Interviewer: The target is an autophagy-related protein from a viral metagenome, possibly one domain of it: MFSRSKSSKSSSASMTKEFKERVPLEERKQQSKNILTKYPTSVPIYIDSSSMSKVIDKPKFVIPDGFTIGQLMISIRMRMKMNPATALFIFIDNHLIPVTKVISSMYESHKDEDGFMYICCSEENTFG

The starting binder is an antibody Fv: VH: QVQLVESGGGLVKPGGSLRLSCAASGFTVSSSEMSWVRQAPGKGLEWVGRIIVIFGEETTDYAAPVKGRFTFSRDDSKNTLYLQMSSLKTEDTALYYCTTPRSLRGPSPVQFEYWGQGTLVTVSS VL: DIQMTQSPSSLSASVGDRVTITCRASQSIIGALNWYQQKPGKAPKFLIYAIDNLAGGVPSRFRGSGSGTDFTLTISSLQPEDFATYYCQQDLFPSSTFGQGTKVEIK

Co-folded model of the target and the binder:
């Protein structure tokens, strides 16, 4: 299922599933609204790192809406202190996103109904 | 309407200190990405540094020639970004601009970048 | 540091000419490439971001292209208001670097 096989919703999105099951939709909406109000030129994202060798303990983030996906990738690498030899891939709605895409454009197209944009990080180019 | 007004430039001796101000209107400084860019007389643009909120944390980054000598700070009550400059050198002589990027969101998102008029710093014996 | 080298340093052109300015990065910048226009005595104007996206209010005669380390700004039909100095900028977080500039002068 995830490359349609291994890294489907059951394995690579396990942090996202847990968050959505634990926190009611209206509360998630309020959290994203609070972020957008405090940081009007940034977007609320949720980084699902369950497929990474290290898991991010605070997955909710604020990213400037003018960043490219490439700039986001560099920022994630720095925060996670990733080894330069380790690959990082970004998936939104199960699609690998080109590095030249701008966060504001991706947010408008891919934000969840709760106002977060959910991002899956993987060390592999496919879901499996 | 977004406006940026720099001030605080002037003549200072090498080794001295100076604080530049960037007063903003039309947006909130404390939650925004802002940068300083300088231009020595008759020369090109040189990036000085950036203050930005990323991952929910305020982060400052500085160009190598100024790292350790220049520091950002903000006064939320005055909606003003400061550039504190110390150990000034003659090569710091330049017109200093503050800048901020802005997005117009919607179905066809578009980007703008606002610049002030600049404030002149002259470092000379 | 990532160095940005522009070519040419200056050029002379006539109204209506196609103008091409190149910018080379010392290493891959993953598409974090912007262009600015500056006229004498004025602040720089944001022109193009992320290689090929026009900033707000920028005429369609301006185009950006390139990948990896090699980037190009093209003005398809030069207008009188386009005589200026043009800068590329890499903005590959956490730092940024401008190219040295290209002056476009009237022939």
């Amino acid at each position: 299922m995830f490359s349609r096989s291994k890294s489907s919703k059951s394995s690579s999105a396990s942090m996202t599933k847990e968050f959505k099951e634990r926190v009611p939709l209206e509360e998630r909406k309020q959290q994203s609204k609070n972020i957008l109000t405090k940081y009007p030129t940034s977007v609320p994202i949720y980084i699902d790192s369950s497929s990474m060798s290290k898991v991010i303990d605070k997955p909710k983030f604020v990213i400037p809406d003018g960043f490219t996906i490439g700039q986001l990738m560099i920022s994630i690498r720095m925060r996670m202190k990733m080894n330069p030899a380790t690959a990082l891939f970004i998936f939104i709605d199960n699609h690998l996103i080109p590095v030249t895409k701008v966060i504001s454009s991706m947010y408008e197209s891919h934000k969840d109904e709760d106002g977060f944009m959910y991002i899956c990080c993987s060390e592999e180019n496919t879901f499996g | 309407q977004v406006q940026l007004v720099e001030s605080g430039g002037g003549l200072v001796k090498p080794g001295g200190s100076l604080r530049l101000s960037c007063a903003a209107s039309g947006f909130t400084v404390s939650s925004s990405e802002m940068s300083w860019v300088r231009q020595a007389p008759g020369k090109g643009l040189e990036w000085v540094g950036r203050i930005i909120v990323i991952f929910g944390e305020e982060t400052t980054d500085y160009a190598a020639p100024v790292k350790g000598r220049f520091t950002f700070s903000r006064d939320d009550s005055k909606n003003t970004l400061y550039l504190q400059m110390s150990s000034l050198k003659t090569e710091d002589t330049a017109l200093y601009y503050c800048t901020t990027p802005r997005s117009l969101r919607g179905p066809s998102p578009v980007q703008f970048e606002y610049w002030g008029q600049g404030t002149l710093v002259t470092v000379s014996s | 540091d990532i160095q940005m080298t522009q070519s040419p340093s200056s050029l002379s052109a006539s109204v209506g000419d196609r103008v091409t300015i190149t910018c080379r990065a010392s290493q891959s910048i993953i598409g974090a490439l912007n262009w600015y226009q500056q006229k004498p005595g004025k602040a720089p104007k944001f022109l193009i971001y992320a290689i090929d996206n026009l900033a707000g209010g920028v005429p369609s005669r301006f185009r950006g292209s390139g990948s990896g380390t090699d980037f190009t700004l093209t003005i398809s039909s030069l207008q009188p208001e386009d005589f200026a100095t043009y800068y590329c900028q890499q903005d590959l977080f956490p730092s940024s670097t401008f190219g040295q500039g290209t002056k476009v002068e009237i022939k």

Where do they meet?

Designer: Binder residues carry H: or L: for the heavy or light chain, target residues have no prefix, and numbering is sequential along each chain. CDR-H2 lies against the strand from Phe61 to Pro64, with H:Phe55 reaching the helix bearing Ile76. CDR-H1 meets Lys38 and Tyr39, CDR-H3 makes polar contacts around Asp65, and the light chain covers Gln71, Ile74 and Met78. All structures and outcomes here are computed rather than measured, so real binding may differ.

Interviewer: The first step is H:S31D/H:E57Q. H:Ser31 hydrogen-bonds to the Lys38 backbone and rests on Tyr39, while H:Glu57 grazes Arg79. What happens?

Designer: Predicted binding is weaker. H:Asp31 trades those contacts for Pro40 and a backbone hydrogen bond to Thr41, and H:Arg102 leaves Thr41. Aspartate may be a poor substitute for a hydroxyl donor, though the other swap could contribute.

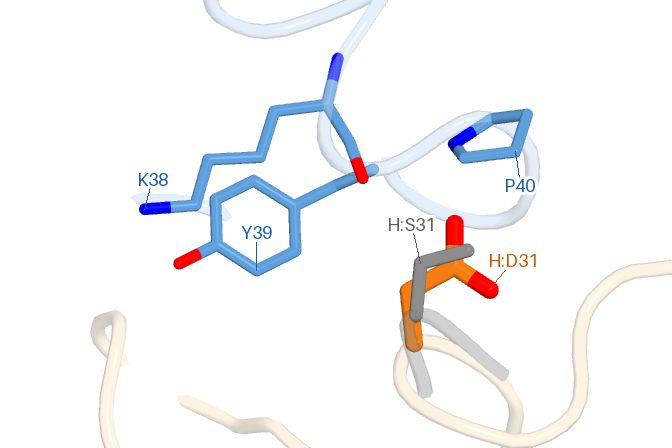
H:S31D beside Lys38, Tyr39 and Pro40, with the old side chain gray, the new one orange and target residues blue. Only one of the repeated predictions is pictured each time, with dashes for its possible hydrogen bonds; the text follows the consensus of the predictions, so the two can differ.

Interviewer: What about H:S31R/H:F55K/H:Q111E/L:I30Y? Besides the serine, this replaces H:Phe55, nestled among Phe61, Ile63, Ser75, Ile76 and Arg79; H:Gln111, bonded to Ser104; and L:Ile30, against Gly70, Ile74 and Val99.

Designer: It ranks far lower, with no reliable placement on the target. Putting charged lysine into a largely hydrophobic pocket is a plausible cause, but no swap is isolated.

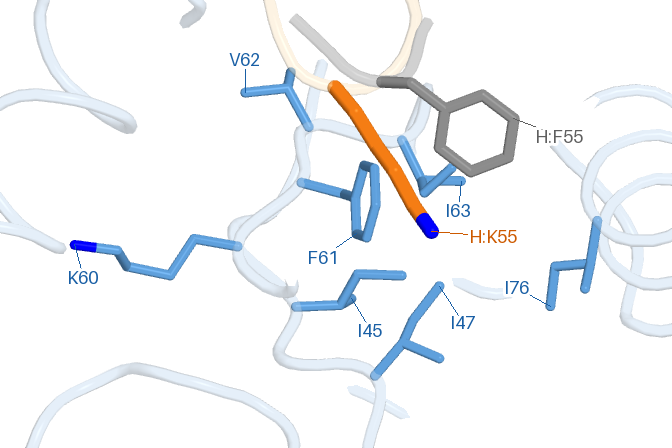
H:F55K laid onto the earlier pose, near Ile47, Phe61, Ile63 and Ile76.

Interviewer: Take H:E33D/L:I30F/L:I51R/L:F93W. H:Glu33 and L:Ile51 skim Pro64 and Thr100 respectively, L:Ile30 covers the Ile74 patch, and L:Phe93 touches Phe67 and Met78.

Designer: Predicted binding is essentially unchanged, so the start remains the running best. L:Phe30 keeps the same partners, L:Arg51 settles against Thr100 and L:Trp93 adds Ser75, while H:Ile52 loses Pro64 and Phe67. Gains and losses may cancel.

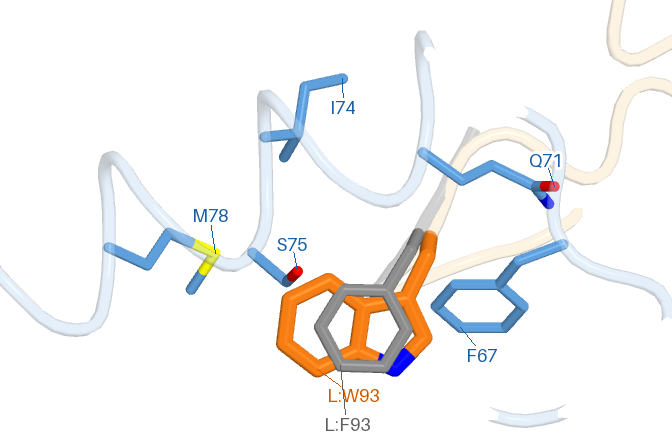
L:F93W with Phe67, Ser75 and Met78.

Interviewer: And H:V53I/H:I54L? H:Val53 leans on Tyr39, and H:Ile54 on Ile63, Pro64 and Phe67.

Designer: The pair is predicted to be harmless, but brings no gain and is not kept. H:Ile53 stays on Tyr39, H:Leu54 touches Phe67 and Ser75, and L:Phe93 picks up Ile74. This nonpolar surface seems to accept similar aliphatic shapes.

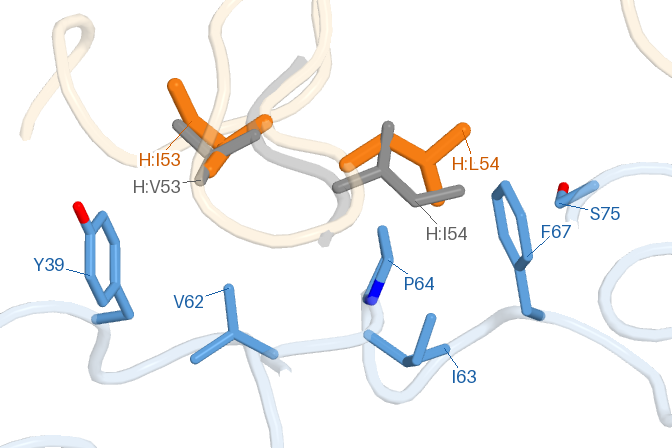
H:V53I/H:I54L among Tyr39, Ile63, Pro64, Phe67 and Ser75.

Interviewer: How does H:R105T/H:P109V fare? H:Arg105 bonds to the Pro40 and Ser42 backbones and forms a salt bridge with Asp65. H:Pro109 sits against Ser105.

Designer: Predicted binding is reduced. H:Thr105 makes no lasting contact, and H:Val109 only brushes Ser104. Threonine lacks arginine's reach and charge, and losing proline may also loosen the loop.

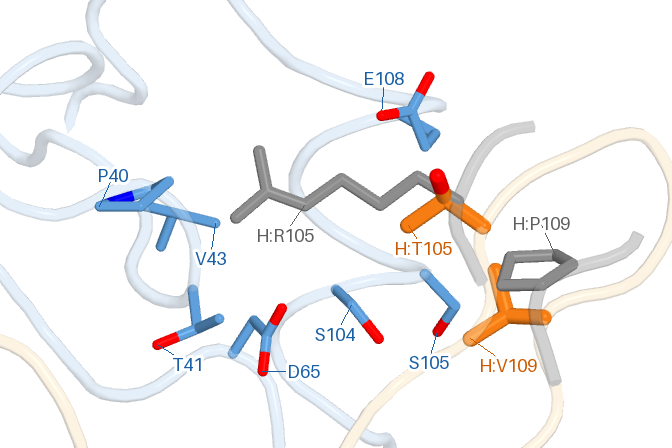
H:R105T/H:P109V with Pro40, Asp65, Ser104 and Ser105.

Interviewer: Consider H:S31Y/H:I54P, replacing the serine on Lys38 and Tyr39 and the isoleucine on Ile63, Pro64 and Phe67.

Designer: This is expected to be a weaker binder. H:Tyr31 touches Lys38 and Tyr39 without the hydrogen bond, and H:Pro54 merely grazes Val62 and Pro64. Either the missing bond or the thinner packing could be responsible.

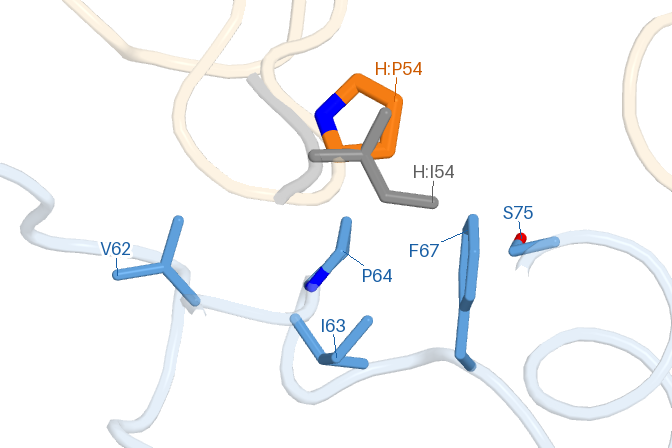
H:I54P beside Val62, Ile63, Pro64 and Phe67.

Interviewer: What of H:I52L/H:V53I? H:Ile52 lies on Pro64 and Phe67, and H:Val53 on Tyr39.

Designer: It ranks about level with the start, which stays the running best. H:Leu52 holds Phe67 but not Pro64, and H:Ile53 holds Tyr39. These conservative swaps probably preserve enough hydrophobic cover.

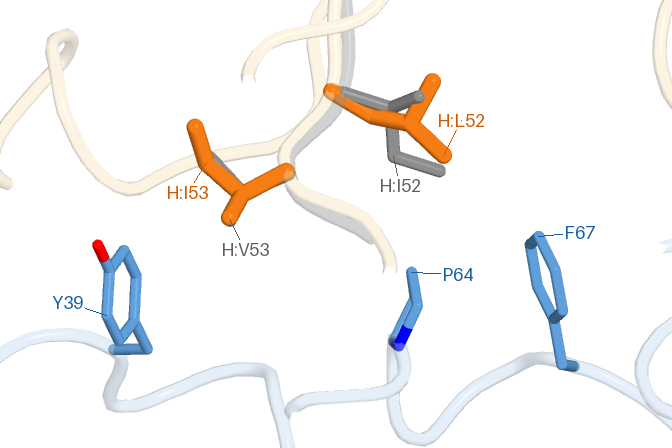
H:I52L/H:V53I with Tyr39, Pro64 and Phe67.

Interviewer: Next is H:S31T/H:F55W/H:R102Q/L:F93Y. The serine bonds to Lys38, H:Phe55 occupies the Phe61 pocket, H:Arg102 touches Thr41, and L:Phe93 spans Phe67 and Met78.

Designer: Predicted binding is improved, and all four swaps enter the running best. H:Thr31 keeps the hydrogen bond and adds packing against Lys38. H:Trp55 retains the pocket and a backbone-to-backbone bond with Val62, and L:Tyr93 adds Ser75. H:Gln102 hardly reaches Thr41, and H:Ile54 loses Pro64. Slightly larger side chains of similar chemistry may fit more snugly, but the credit belongs to the set.

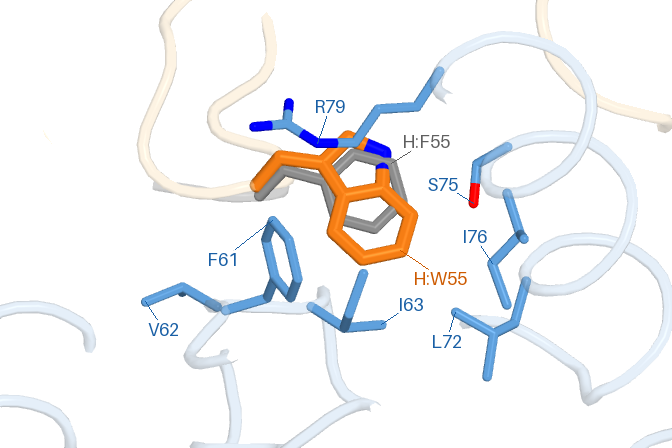
H:F55W among Phe61, Val62, Ile63, Leu72, Ile76 and Arg79.

Interviewer: From there, what does H:T31I/H:W55E/H:E57Q/H:P109L do? H:Thr31 bonds to Lys38 and H:Trp55 fills the pocket. H:Glu57 now forms a salt bridge with Arg79, and H:Pro109 meets Ser104, Ser105 and Glu108.

Designer: Predicted binding is much weaker, and the arrangement is too uncertain to read contacts. Charge in the pocket is again a suspect, although a hydroxyl, a salt bridge and a proline also disappear.

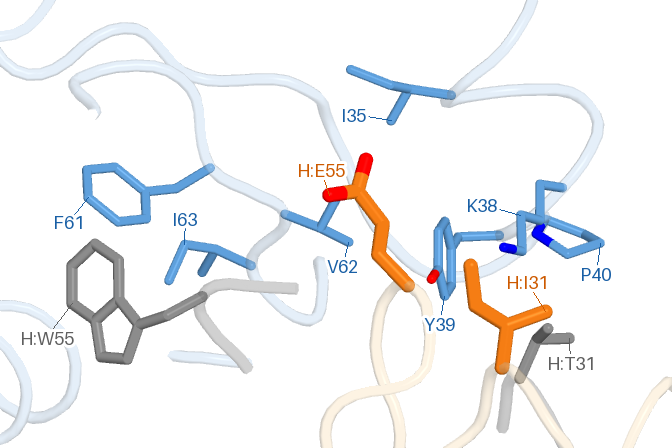
H:T31I/H:W55E laid onto the earlier pose, near Lys38, Tyr39, Phe61 and Ile63.

Interviewer: And H:I54L/H:G56A/H:P107R/H:Q111E? H:Ile54 contacts Ile63 and Phe67, H:Gly56 skims Val62, H:Pro107 skims Glu108, and H:Gln111 now rests on Gly66.

Designer: The set ranks lower. H:Leu54 keeps Phe67 but not Ile63, H:Ala56 and H:Arg107 remain peripheral, and H:Glu111 bonds to Ser104. Since leucine is tolerated at H:54 in an earlier step, the contacts offer no clear explanation.

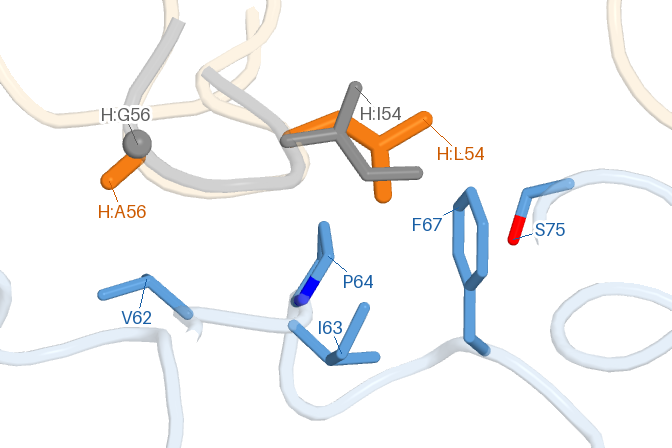
H:I54L/H:G56A beside Val62, Ile63 and Phe67.

Interviewer: How about H:I54V/H:R105I/L:I30H/L:N53L? H:Ile54 lies on Ile63 and Phe67, H:Arg105 bonds to Pro40 and Ser42, L:Ile30 covers the Ile74 patch, and L:Asn53 brushes Val102.

Designer: Together they are predicted to be very harmful, leaving no dependable pose. Isoleucine cannot make arginine's side-chain hydrogen bonds, which may matter, as may polar histidine on a greasy patch.

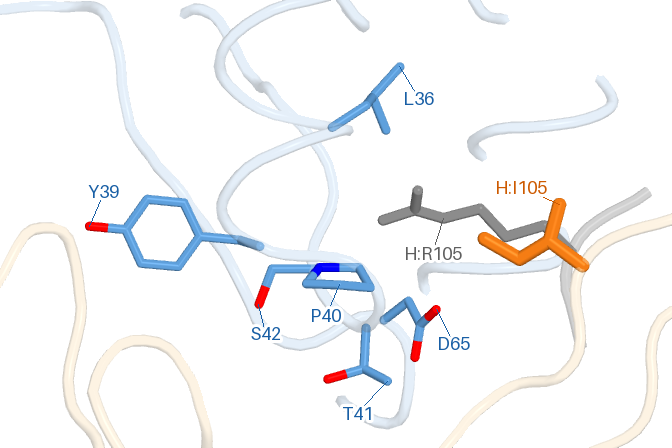
H:R105I laid onto the earlier pose, near Leu36, Pro40, Ser42 and Asp65.

Interviewer: Take H:V53I/L:I30L. The valine touches Tyr39, and the isoleucine Gly70, Ile74 and Val99.

Designer: Predicted binding is stronger, and both swaps join the running best. The partners stay the same, so the contacts do not explain the gain, though a subtly better fit could. H:V53I also appears in two neutral pairs, which hints at L:I30L, but neither swap is seen alone.

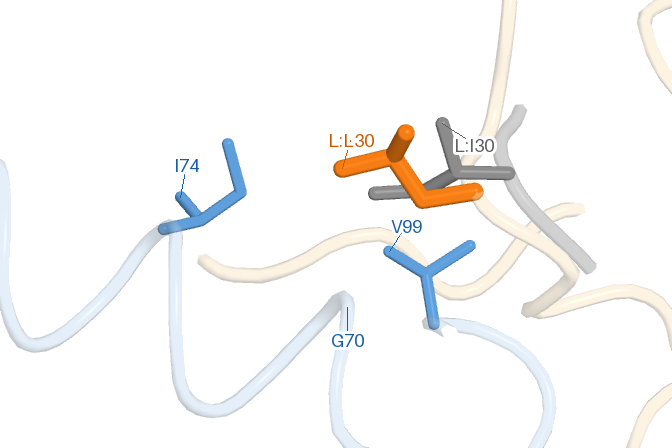
L:I30L with Gly70, Ile74 and Val99.

Interviewer: What follows from H:P109V/L:D52S? The proline lies against Ser104, Ser105 and Glu108, while L:Asp52 has no consistent partner.

Designer: Predicted binding is greatly reduced. Neither new residue holds a contact. H:Ile54 regains Pro64, but two hydrogen bonds of the running best vanish, from H:Arg105 to the Leu36 backbone and from H:Gln111 to Asp65. Proline's ring may brace CDR-H3 for its neighbours, though the light-chain swap cannot be excluded.

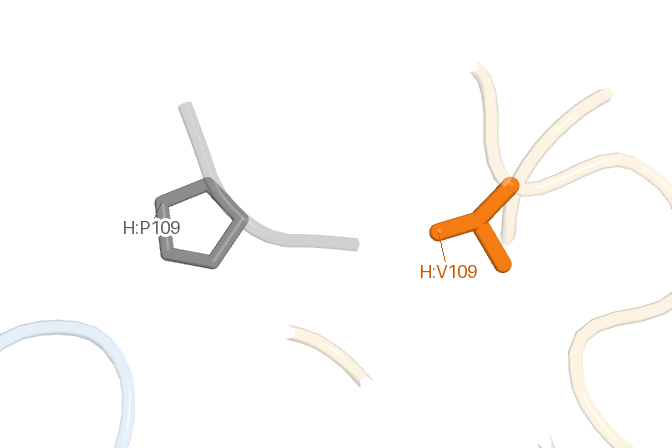
H:P109V with the old binder laid onto the new pose and no target residue near enough to draw.

Interviewer: And H:I54A/H:S103T? H:Ile54 covers Ile63 and Phe67, and H:Ser103 hydrogen-bonds to Asp65.

Designer: This is expected to be a far weaker binder, with no trustworthy placement. Alanine removes hydrophobic bulk, and threonine's extra methyl might crowd the Asp65 site. Either could account for it.

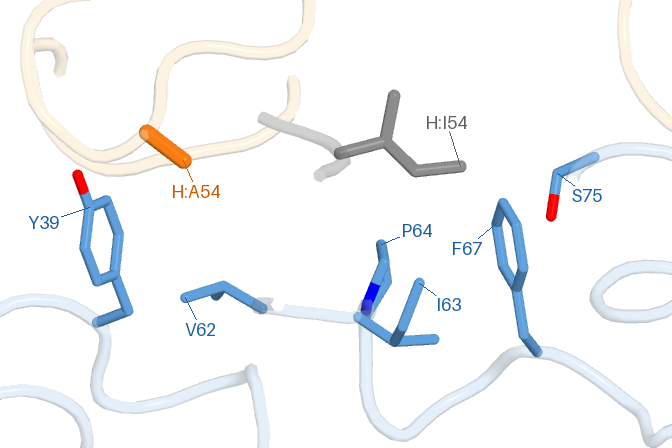
H:I54A laid onto the earlier pose, beside Ile63, Pro64 and Phe67.

Interviewer: What about H:S103T/H:P109V, replacing that serine on Asp65 and the proline on Ser104, Ser105 and Glu108?

Designer: It ranks much lower, and again the pose is unresolved. Both swaps put branching next to the CDR-H3 backbone, which might distort the loop. Every variant carrying either ranks lower, but neither occurs alone.

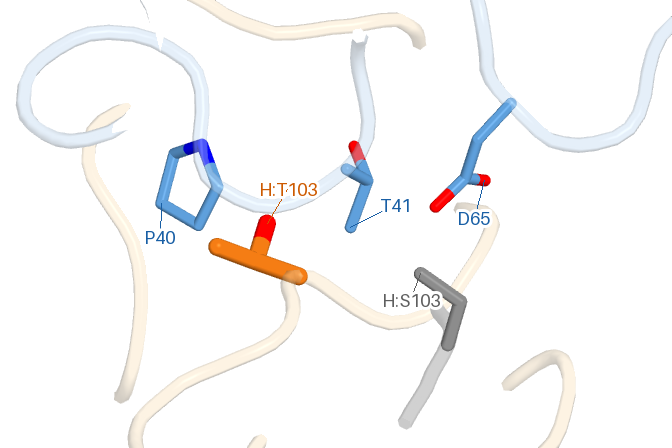
H:S103T laid onto the earlier pose, near Pro40, Thr41 and Asp65.

Interviewer: H:T31S/H:W55F restores two starting residues. H:Thr31 contacts Lys38 and Tyr39, and H:Trp55 now also reaches Ile47 and Leu72 in its pocket.

Designer: Predicted binding is about unchanged, and the running best stands. H:Ser31 keeps its hydrogen bond, and H:Phe55 keeps the Val62 bond and most of the pocket. Packing against Lys38, Ile47 and Leu72 goes, as does that of H:Ile54 against Ile63. The extra bulk seems dispensable here, so the earlier gain may owe more to H:R102Q or L:F93Y.

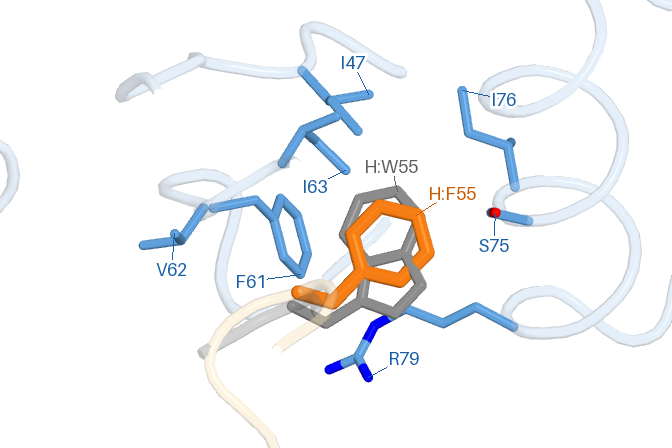
H:W55F among Ile47, Phe61, Val62, Ile63 and Ile76.

Interviewer: Which design ranks highest overall?

Designer: The one carrying H:S31T/H:V53I/H:F55W/H:R102Q/L:I30L/L:F93Y, with a confidently modelled interface and stronger predicted binding than the start: VH: QVQLVESGGGLVKPGGSLRLSCAASGFTVSTSEMSWVRQAPGKGLEWVGRIIIIWGEETTDYAAPVKGRFTFSRDDSKNTLYLQMSSLKTEDTALYYCTTPQSLRGPSPVQFEYWGQGTLVTVSS VL: DIQMTQSPSSLSASVGDRVTITCRASQSILGALNWYQQKPGKAPKFLIYAIDNLAGGVPSRFRGSGSGTDFTLTISSLQPEDFATYYCQQDLYPSSTFGQGTKVEIK

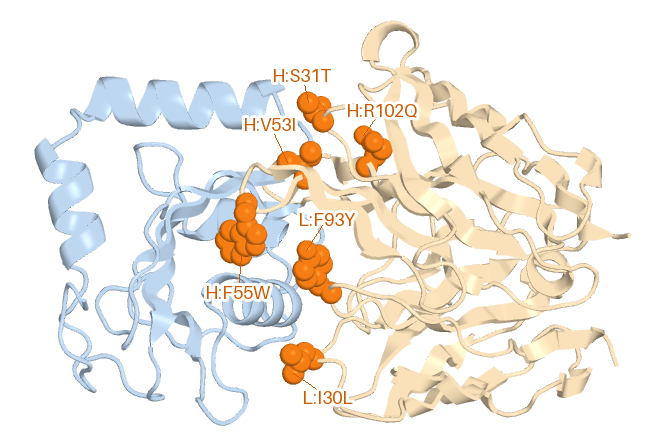
The whole final complex, with the target pale blue, the binder pale orange and side chains that differ from the start as orange spheres.

Interviewer: What does this target want from a binder?

Designer: The predictions favor an aromatic at H:55, phenylalanine or tryptophan, in the pocket lined by Phe61, Ile63 and Ile76, with its backbone paired to Val62. Beside it they favor aliphatic side chains at H:52 to H:54, covering Tyr39 and Phe67. The light chain does well with a hydrophobic residue at L:30, leucine in the best design, and an aromatic at L:93 against Phe67 and Met78.

At the polar sites, they favor a small hydroxyl at H:31 for the Lys38 backbone, serine at H:103 for Asp65, and arginine at H:105 for the backbone around Pro40, with proline kept at H:109. They disfavor designs with charge at H:55, a smaller residue at H:54, or replacements for those CDR-H3 residues. Because every step combines swaps, these preferences are inferred from patterns across variants, and both predicted gains come from mostly conservative changes that preserve the main contacts.